# Mutating a nanobody against a Psychrosphaera UPF0158 protein

The target was a UPF0158 family protein, or possibly one domain of it, from an unclassified Psychrosphaera. Its site spanned several helices and neighboring loops, mixing exposed hydrophobic side chains with charged ones.

Target sequence: MIIDLDEIINAVEFVSASHVFDNEAYINRKSGDIIYIGDLIDEPAPSDLNEAGKYLQIPTKRALDLGKRLALDFTALNMPDKSGYILSVFSRSGAYERFKTLLDNRGQTENWYAYENNKIKVAVIDWCKANSINYT

Starting nanobody: DVQLVESGGGVVQPGGSLRLSCVASGYGYRFSVMGWYRQAPGKEREKVAHIFNEFLTTYADSAKGRFTISRDESKNTVYLQMNSLRPEDTAAYYCRAADSEDDKEYWGQGTLVTVSS

All structures and outcomes here were computed, and none was tested experimentally. Numbering runs sequentially along each chain rather than following an antibody scheme, and residues belong to the binder unless labeled as the target's. Each variant was built on and compared with the baseline, the best design up to that point.

## Y29L + Y59L + Y106N

Y29 in CDR1 lay against target E97 and K100, while Y59 and Y106 only grazed target D42 and E97, respectively. With these mutations, the modelled complex seemed about as tightly bound.

L29 and N106 made no steady contact, and L59 stayed marginal. New contacts, including a salt bridge from R30 to target E116, may have compensated. The starting design remained the baseline.

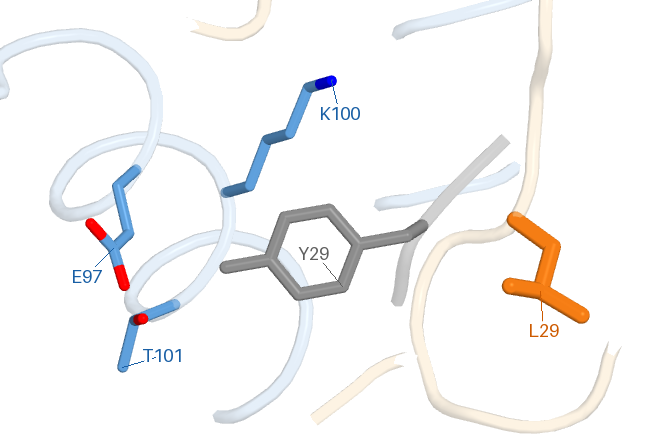
Y29L near target E97, K100 and T101, with the old side chain gray, the new one orange and target residues blue. These views use one predicted model apiece and draw its polar contacts as dashes; some don't hold up in repeat predictions, and the text doesn't count them.

## R30D + F52Y + S100R

R30 paired with target E110, F52 in CDR2 covered target F14, A17 and L40, and S100 in CDR3 hydrogen-bonded to the target S16 backbone. Once these mutations were introduced, the predicted interaction weakened sharply.

Y52 kept its neighbors, but D30 lost the salt bridge. R100 paired with target E116 while approaching the positive target K61, so lost attraction and new repulsion may both have contributed.

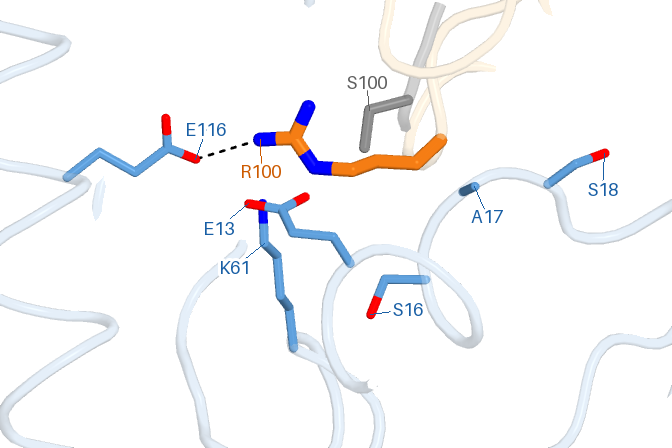
S100R near target S16, A17, K61 and E116.

## L56R + K104L

L56 in CDR2 rested on target F14 and Y36, and K104 in CDR3 formed a salt bridge with target E97. The variant was predicted to bind worse.

R56 retained only target Y36, and L104 could not pair with the glutamate. Either loss could explain the decline.

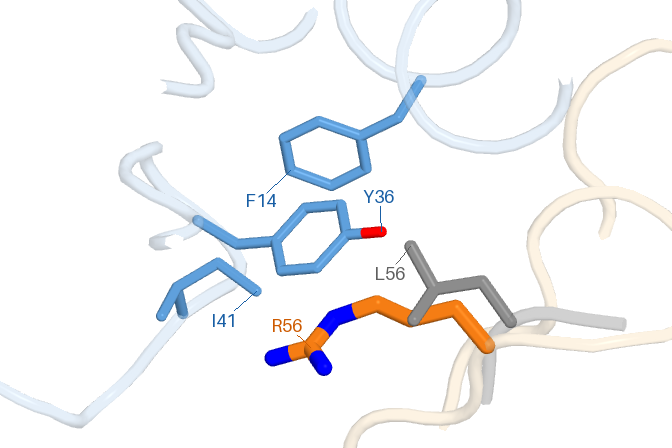
L56R near target F14, Y36 and I41.

## Y29F + N53R

Y29 contacted target E97 and K100, while N53 in CDR2 scarcely reached target E13. Predicted affinity went up, and this variant became the baseline.

F29 settled against target K100, L103, T109 and Y113, and R53 formed a salt bridge with target E13. Removing the hydroxyl probably suited a less polar patch, while arginine supplied reach and complementary charge. Their contributions could not be separated.

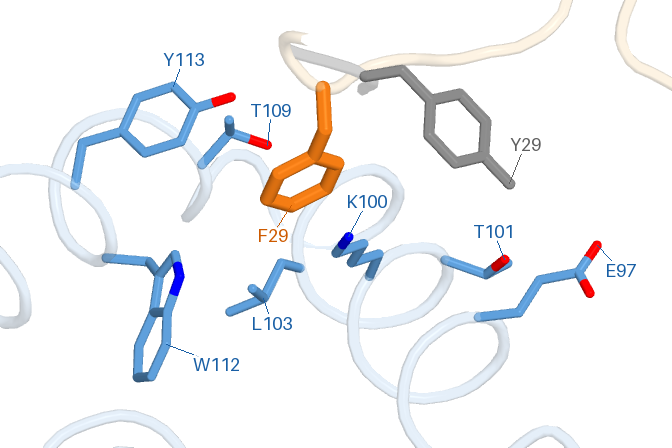
Y29F near target K100, L103, T109 and Y113.

## F55R + E101D

F55 in CDR2 touched target N10 and F14, and E101 in CDR3 lay on target Y96, near the similarly charged target E116. With both mutations, the modelled complex seemed more tightly bound, and both were carried forward.

R55 paired with target D6 and hydrogen-bonded to target N10. The shorter D101 kept its aromatic neighbor and bridged to target K100, apparently exchanging repulsion for attraction.

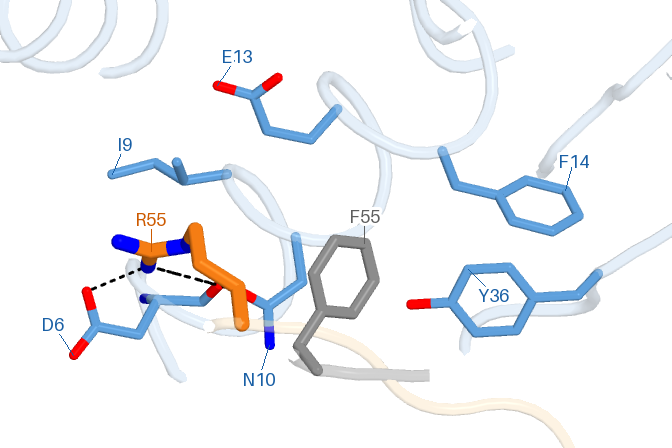
F55R near target D6, I9, N10 and F14.

## V33R + L56I + D99V

V33 in CDR1 sat against target A17 and F21, L56 touched target F14 and Y36, and D99 paired with target K100. After these substitutions, the predicted interaction weakened greatly.

No reliable pose emerged. A bulky charge in a hydrophobic contact and the removal of an acid were plausible causes, but no contacts could confirm them.

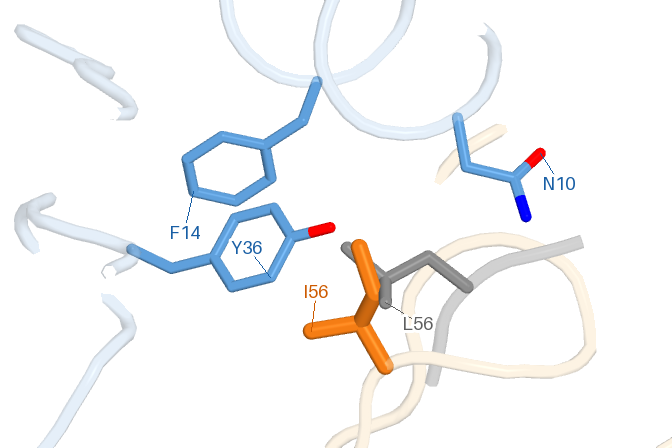
L56I near target N10, F14 and Y36.

## F52Y + S100Y + D103V

F52 covered target F14, A17 and L40, S100 shared a backbone hydrogen bond with target A17, and D103 brushed target H19 and V20. The mutations made predicted binding much worse.

Y52 hydrogen-bonded to target N23 but left target L40, Y100 lost the backbone bond, and V103 met target H19. R53 also switched from target E13 to E116, suggesting that the larger side chains disturbed the surrounding fit.

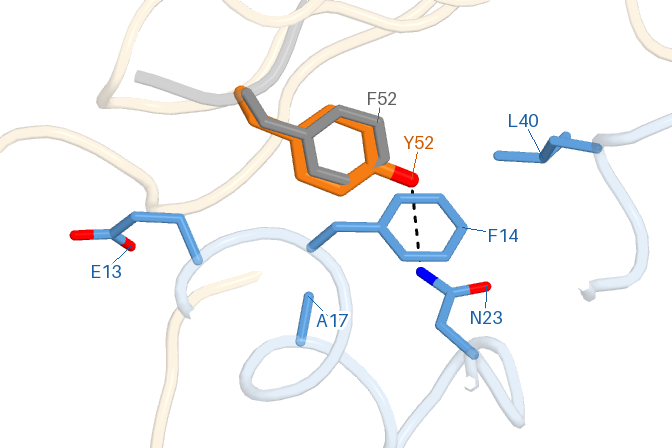
F52Y near target F14, A17, N23 and L40.

## S100R + D101K + D103N

Within CDR3, S100 contacted target A17, D101 paired with target K100, and D103 was peripheral. Predicted affinity fell steeply.

The binder could not be placed with confidence. All three mutations made the loop more positive, which probably suited target K61 and K100 poorly.

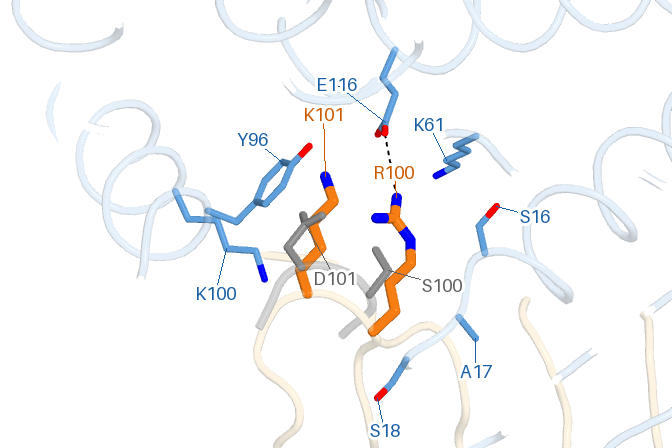
S100R + D101K near target A17, K61, Y96 and K100.

## Y27K + H50R

Y27 in CDR1 skimmed target K100, and H50 in CDR2 leaned on target F21 and L40. With this pair, the modelled complex seemed far more loosely bound.

K27 reached target D104, and R50 bonded to the target D39 backbone but left target F21. V33 and F52 both lost target A17, so the long arginine may have unsettled the hydrophobic center.

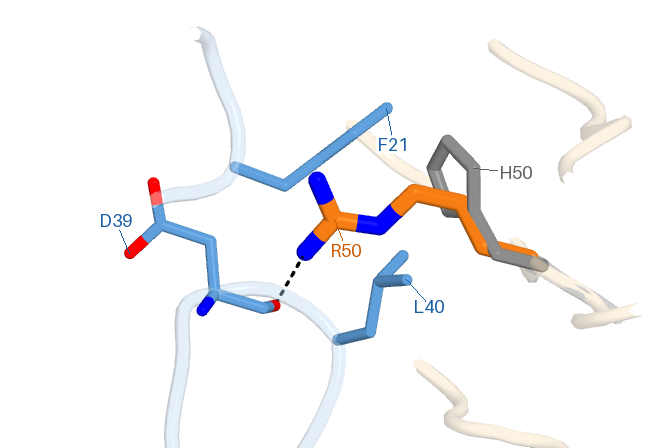
H50R near target F21, D39 and L40, with the old binder laid onto the new pose.

## A98V + D103E

In CDR3, A98 lightly touched target S18 and F21, as D103 did target H19 and V20. Once both were replaced, the predicted interaction persisted largely unaltered, and the baseline stood.

V98 packed against target F21, and E103 hydrogen-bonded to target S18 and H19. Losses elsewhere, including the bond from R55 to the target D6 backbone, may have offset these gains.

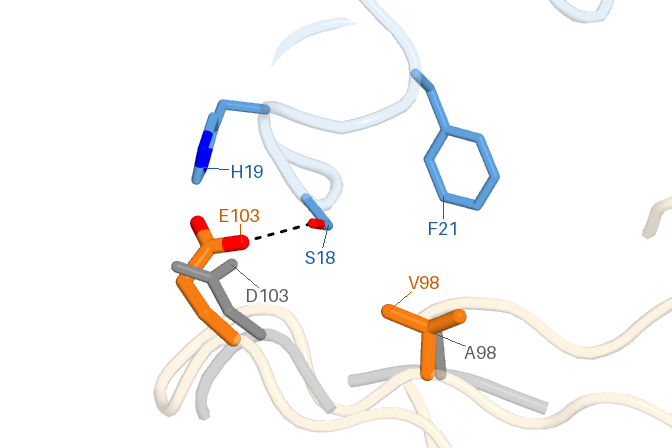
A98V + D103E near target S18, H19 and F21.

## G28K + S32D + A98V

In CDR1, G28 grazed target T109 and S32 bonded to the target A17 backbone, while A98 hardly reached target S18 and F21. This variant was predicted to bind better and became the baseline.

K28 formed a salt bridge with target D104, V98 again met target F21, and D32 largely withdrew. R30 switched from target E110 to E116. The lysine's charge pair was a plausible contributor, although no variant isolated it.

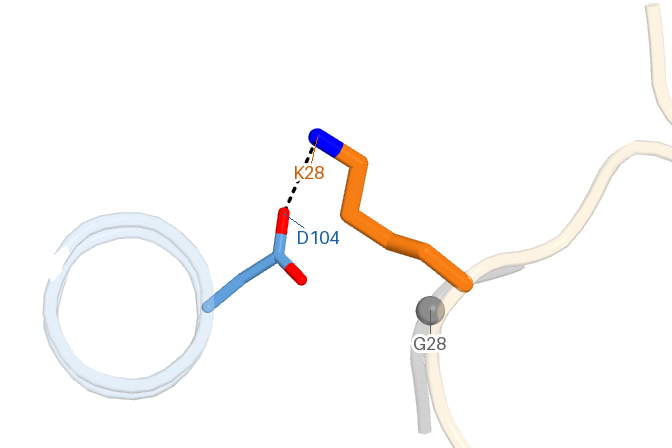
G28K near target D104.

## F29E + R53D

F29 now lay on target K100 and T101, while R53 paired with target E13 and hydrogen-bonded to target N117. Predicted affinity dropped far below the baseline.

E29 had no stable partner, and D53 placed negative charge beside target E13. K28 and R30 also lost their salt bridges, consistent with repulsion from this acidic surface.

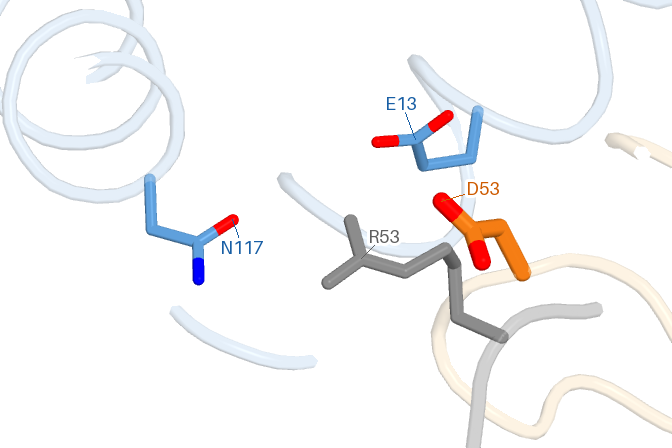
R53D near target E13 and N117.

## V33E + H50I

V33 contacted target F21, and H50 contacted target L40. With both replaced, the modelled complex seemed much more loosely bound.

There was no trustworthy pose to inspect. As with V33R, charge beside target F21 may have been costly, though H50I could also have been responsible.

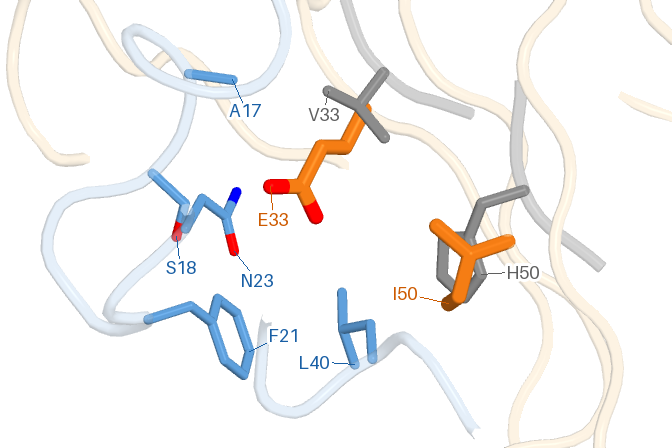
V33E + H50I near target A17, F21 and L40.

## F29M + F52R

F29 touched target K100 and T101, and F52 spanned target F14, A17 and L40. Once these mutations were introduced, the predicted interaction weakened severely.

The binding geometry was uncertain. Arginine probably matched the hydrophobic patch poorly, but the methionine's effect remained unknown.

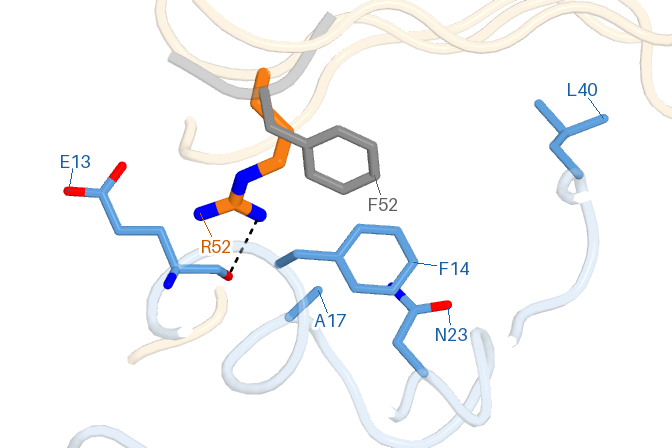
F52R near target F14, A17 and L40.

## R96M + S100W + D102W

In CDR3, R96 lay on target F21, S100 bonded to the target S18 backbone, and D102 engaged target K100 and the target E97 backbone. The variant was predicted to bind far worse.

M96 preserved its contact. Both tryptophans touched the target but lost their predecessors' polar bonds, suggesting that bulk could not replace those interactions.

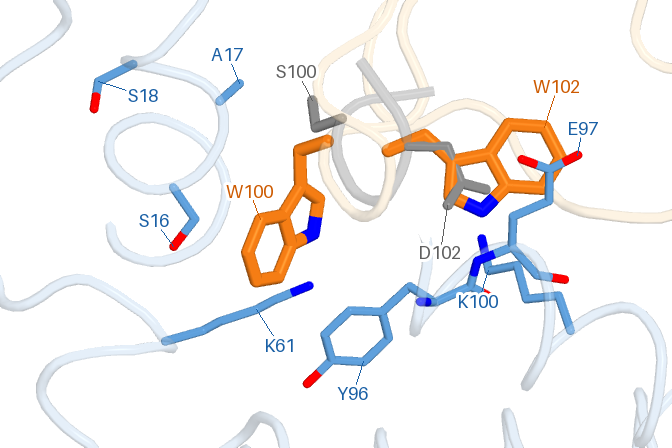
S100W + D102W near target S16, A17, Y96, E97 and K100.

## R55H + D101L

R55 and D101 formed salt bridges with target D6 and K100, respectively. Predicted affinity went down.

H55 only brushed target N10, while L101 lay against target Y96 and K100 without a complementary charge. Losing the charge pairs likely outweighed that packing.

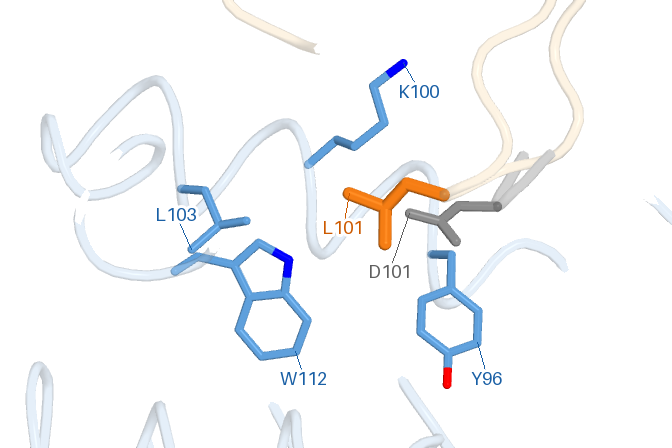
D101L near target Y96, K100, L103 and W112.

## R30I + D103G

R30 contacted target Y113 and paired with target E116, while D103 skirted target S18 and H19. With these mutations, the modelled complex seemed far less tightly bound.

I30 kept target Y113 but lost the salt bridge, and G103 grazed target V20. The pose shifted, and framework K47 lost target D39 and L40. The missing charge or a more flexible CDR3 could have caused the movement.

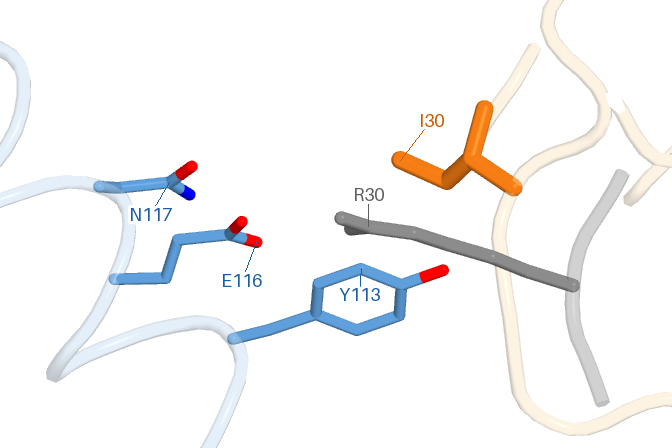
R30I near target Y113, E116 and N117.

## F52I + S100R

F52 covered target F14, A17 and L40, and S100 fitted against target A17 and S18. After both substitutions, the predicted interaction weakened.

I52 touched target E13 and F14, leaving the rest of the patch. R100 lost serine's hydrogen bond and again approached target K61. Reduced hydrophobic coverage and repulsion were both plausible causes.

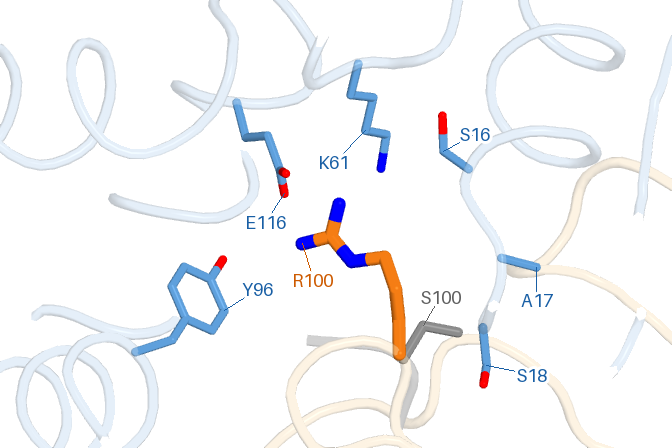
S100R near target S16, A17, S18 and K61.

## What the predictions favored

The best design carried G28K + Y29F + S32D + N53R + F55R + A98V + E101D. It had a confidently modelled interface and was predicted to bind far better than the start.

Final nanobody: DVQLVESGGGVVQPGGSLRLSCVASGYKFRFDVMGWYRQAPGKEREKVAHIFRERLTTYADSAKGRFTISRDESKNTVYLQMNSLRPEDTAAYYCRAVDSDDDKEYWGQGTLVTVSS

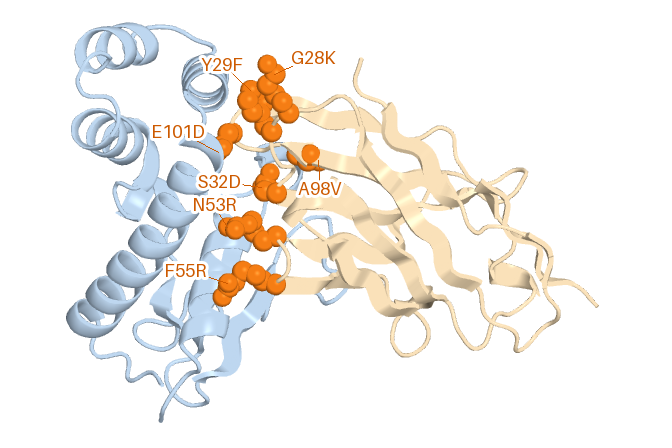
The final complex, with the target pale blue, the binder pale orange and side chains that differ from the start as orange spheres.

The predictions favored a closely packed center: F52 over target F14, A17 and L40, L56 on target F14 and Y36, H50 on target L40, and compact V33 and V98 on target F21. Around it, they favored positive K28, R30, R53 and R55 facing target D104, E116, E13 and D6, respectively. Framework K47 and K64, never mutated, paired with target D42 and E43. Near target K100, the preference was for aromatic F29 and acidic D99, D101 and D102, with small, polar S100 reaching the target S18 backbone.

Because mutations always came in groups, these preferences remained inferences. The predictions disfavored variants that put charge at binder positions 33, 52 or 56, arginine at 50 or bulk at 100, as well as those that replaced F52 or removed the complementary charges around it.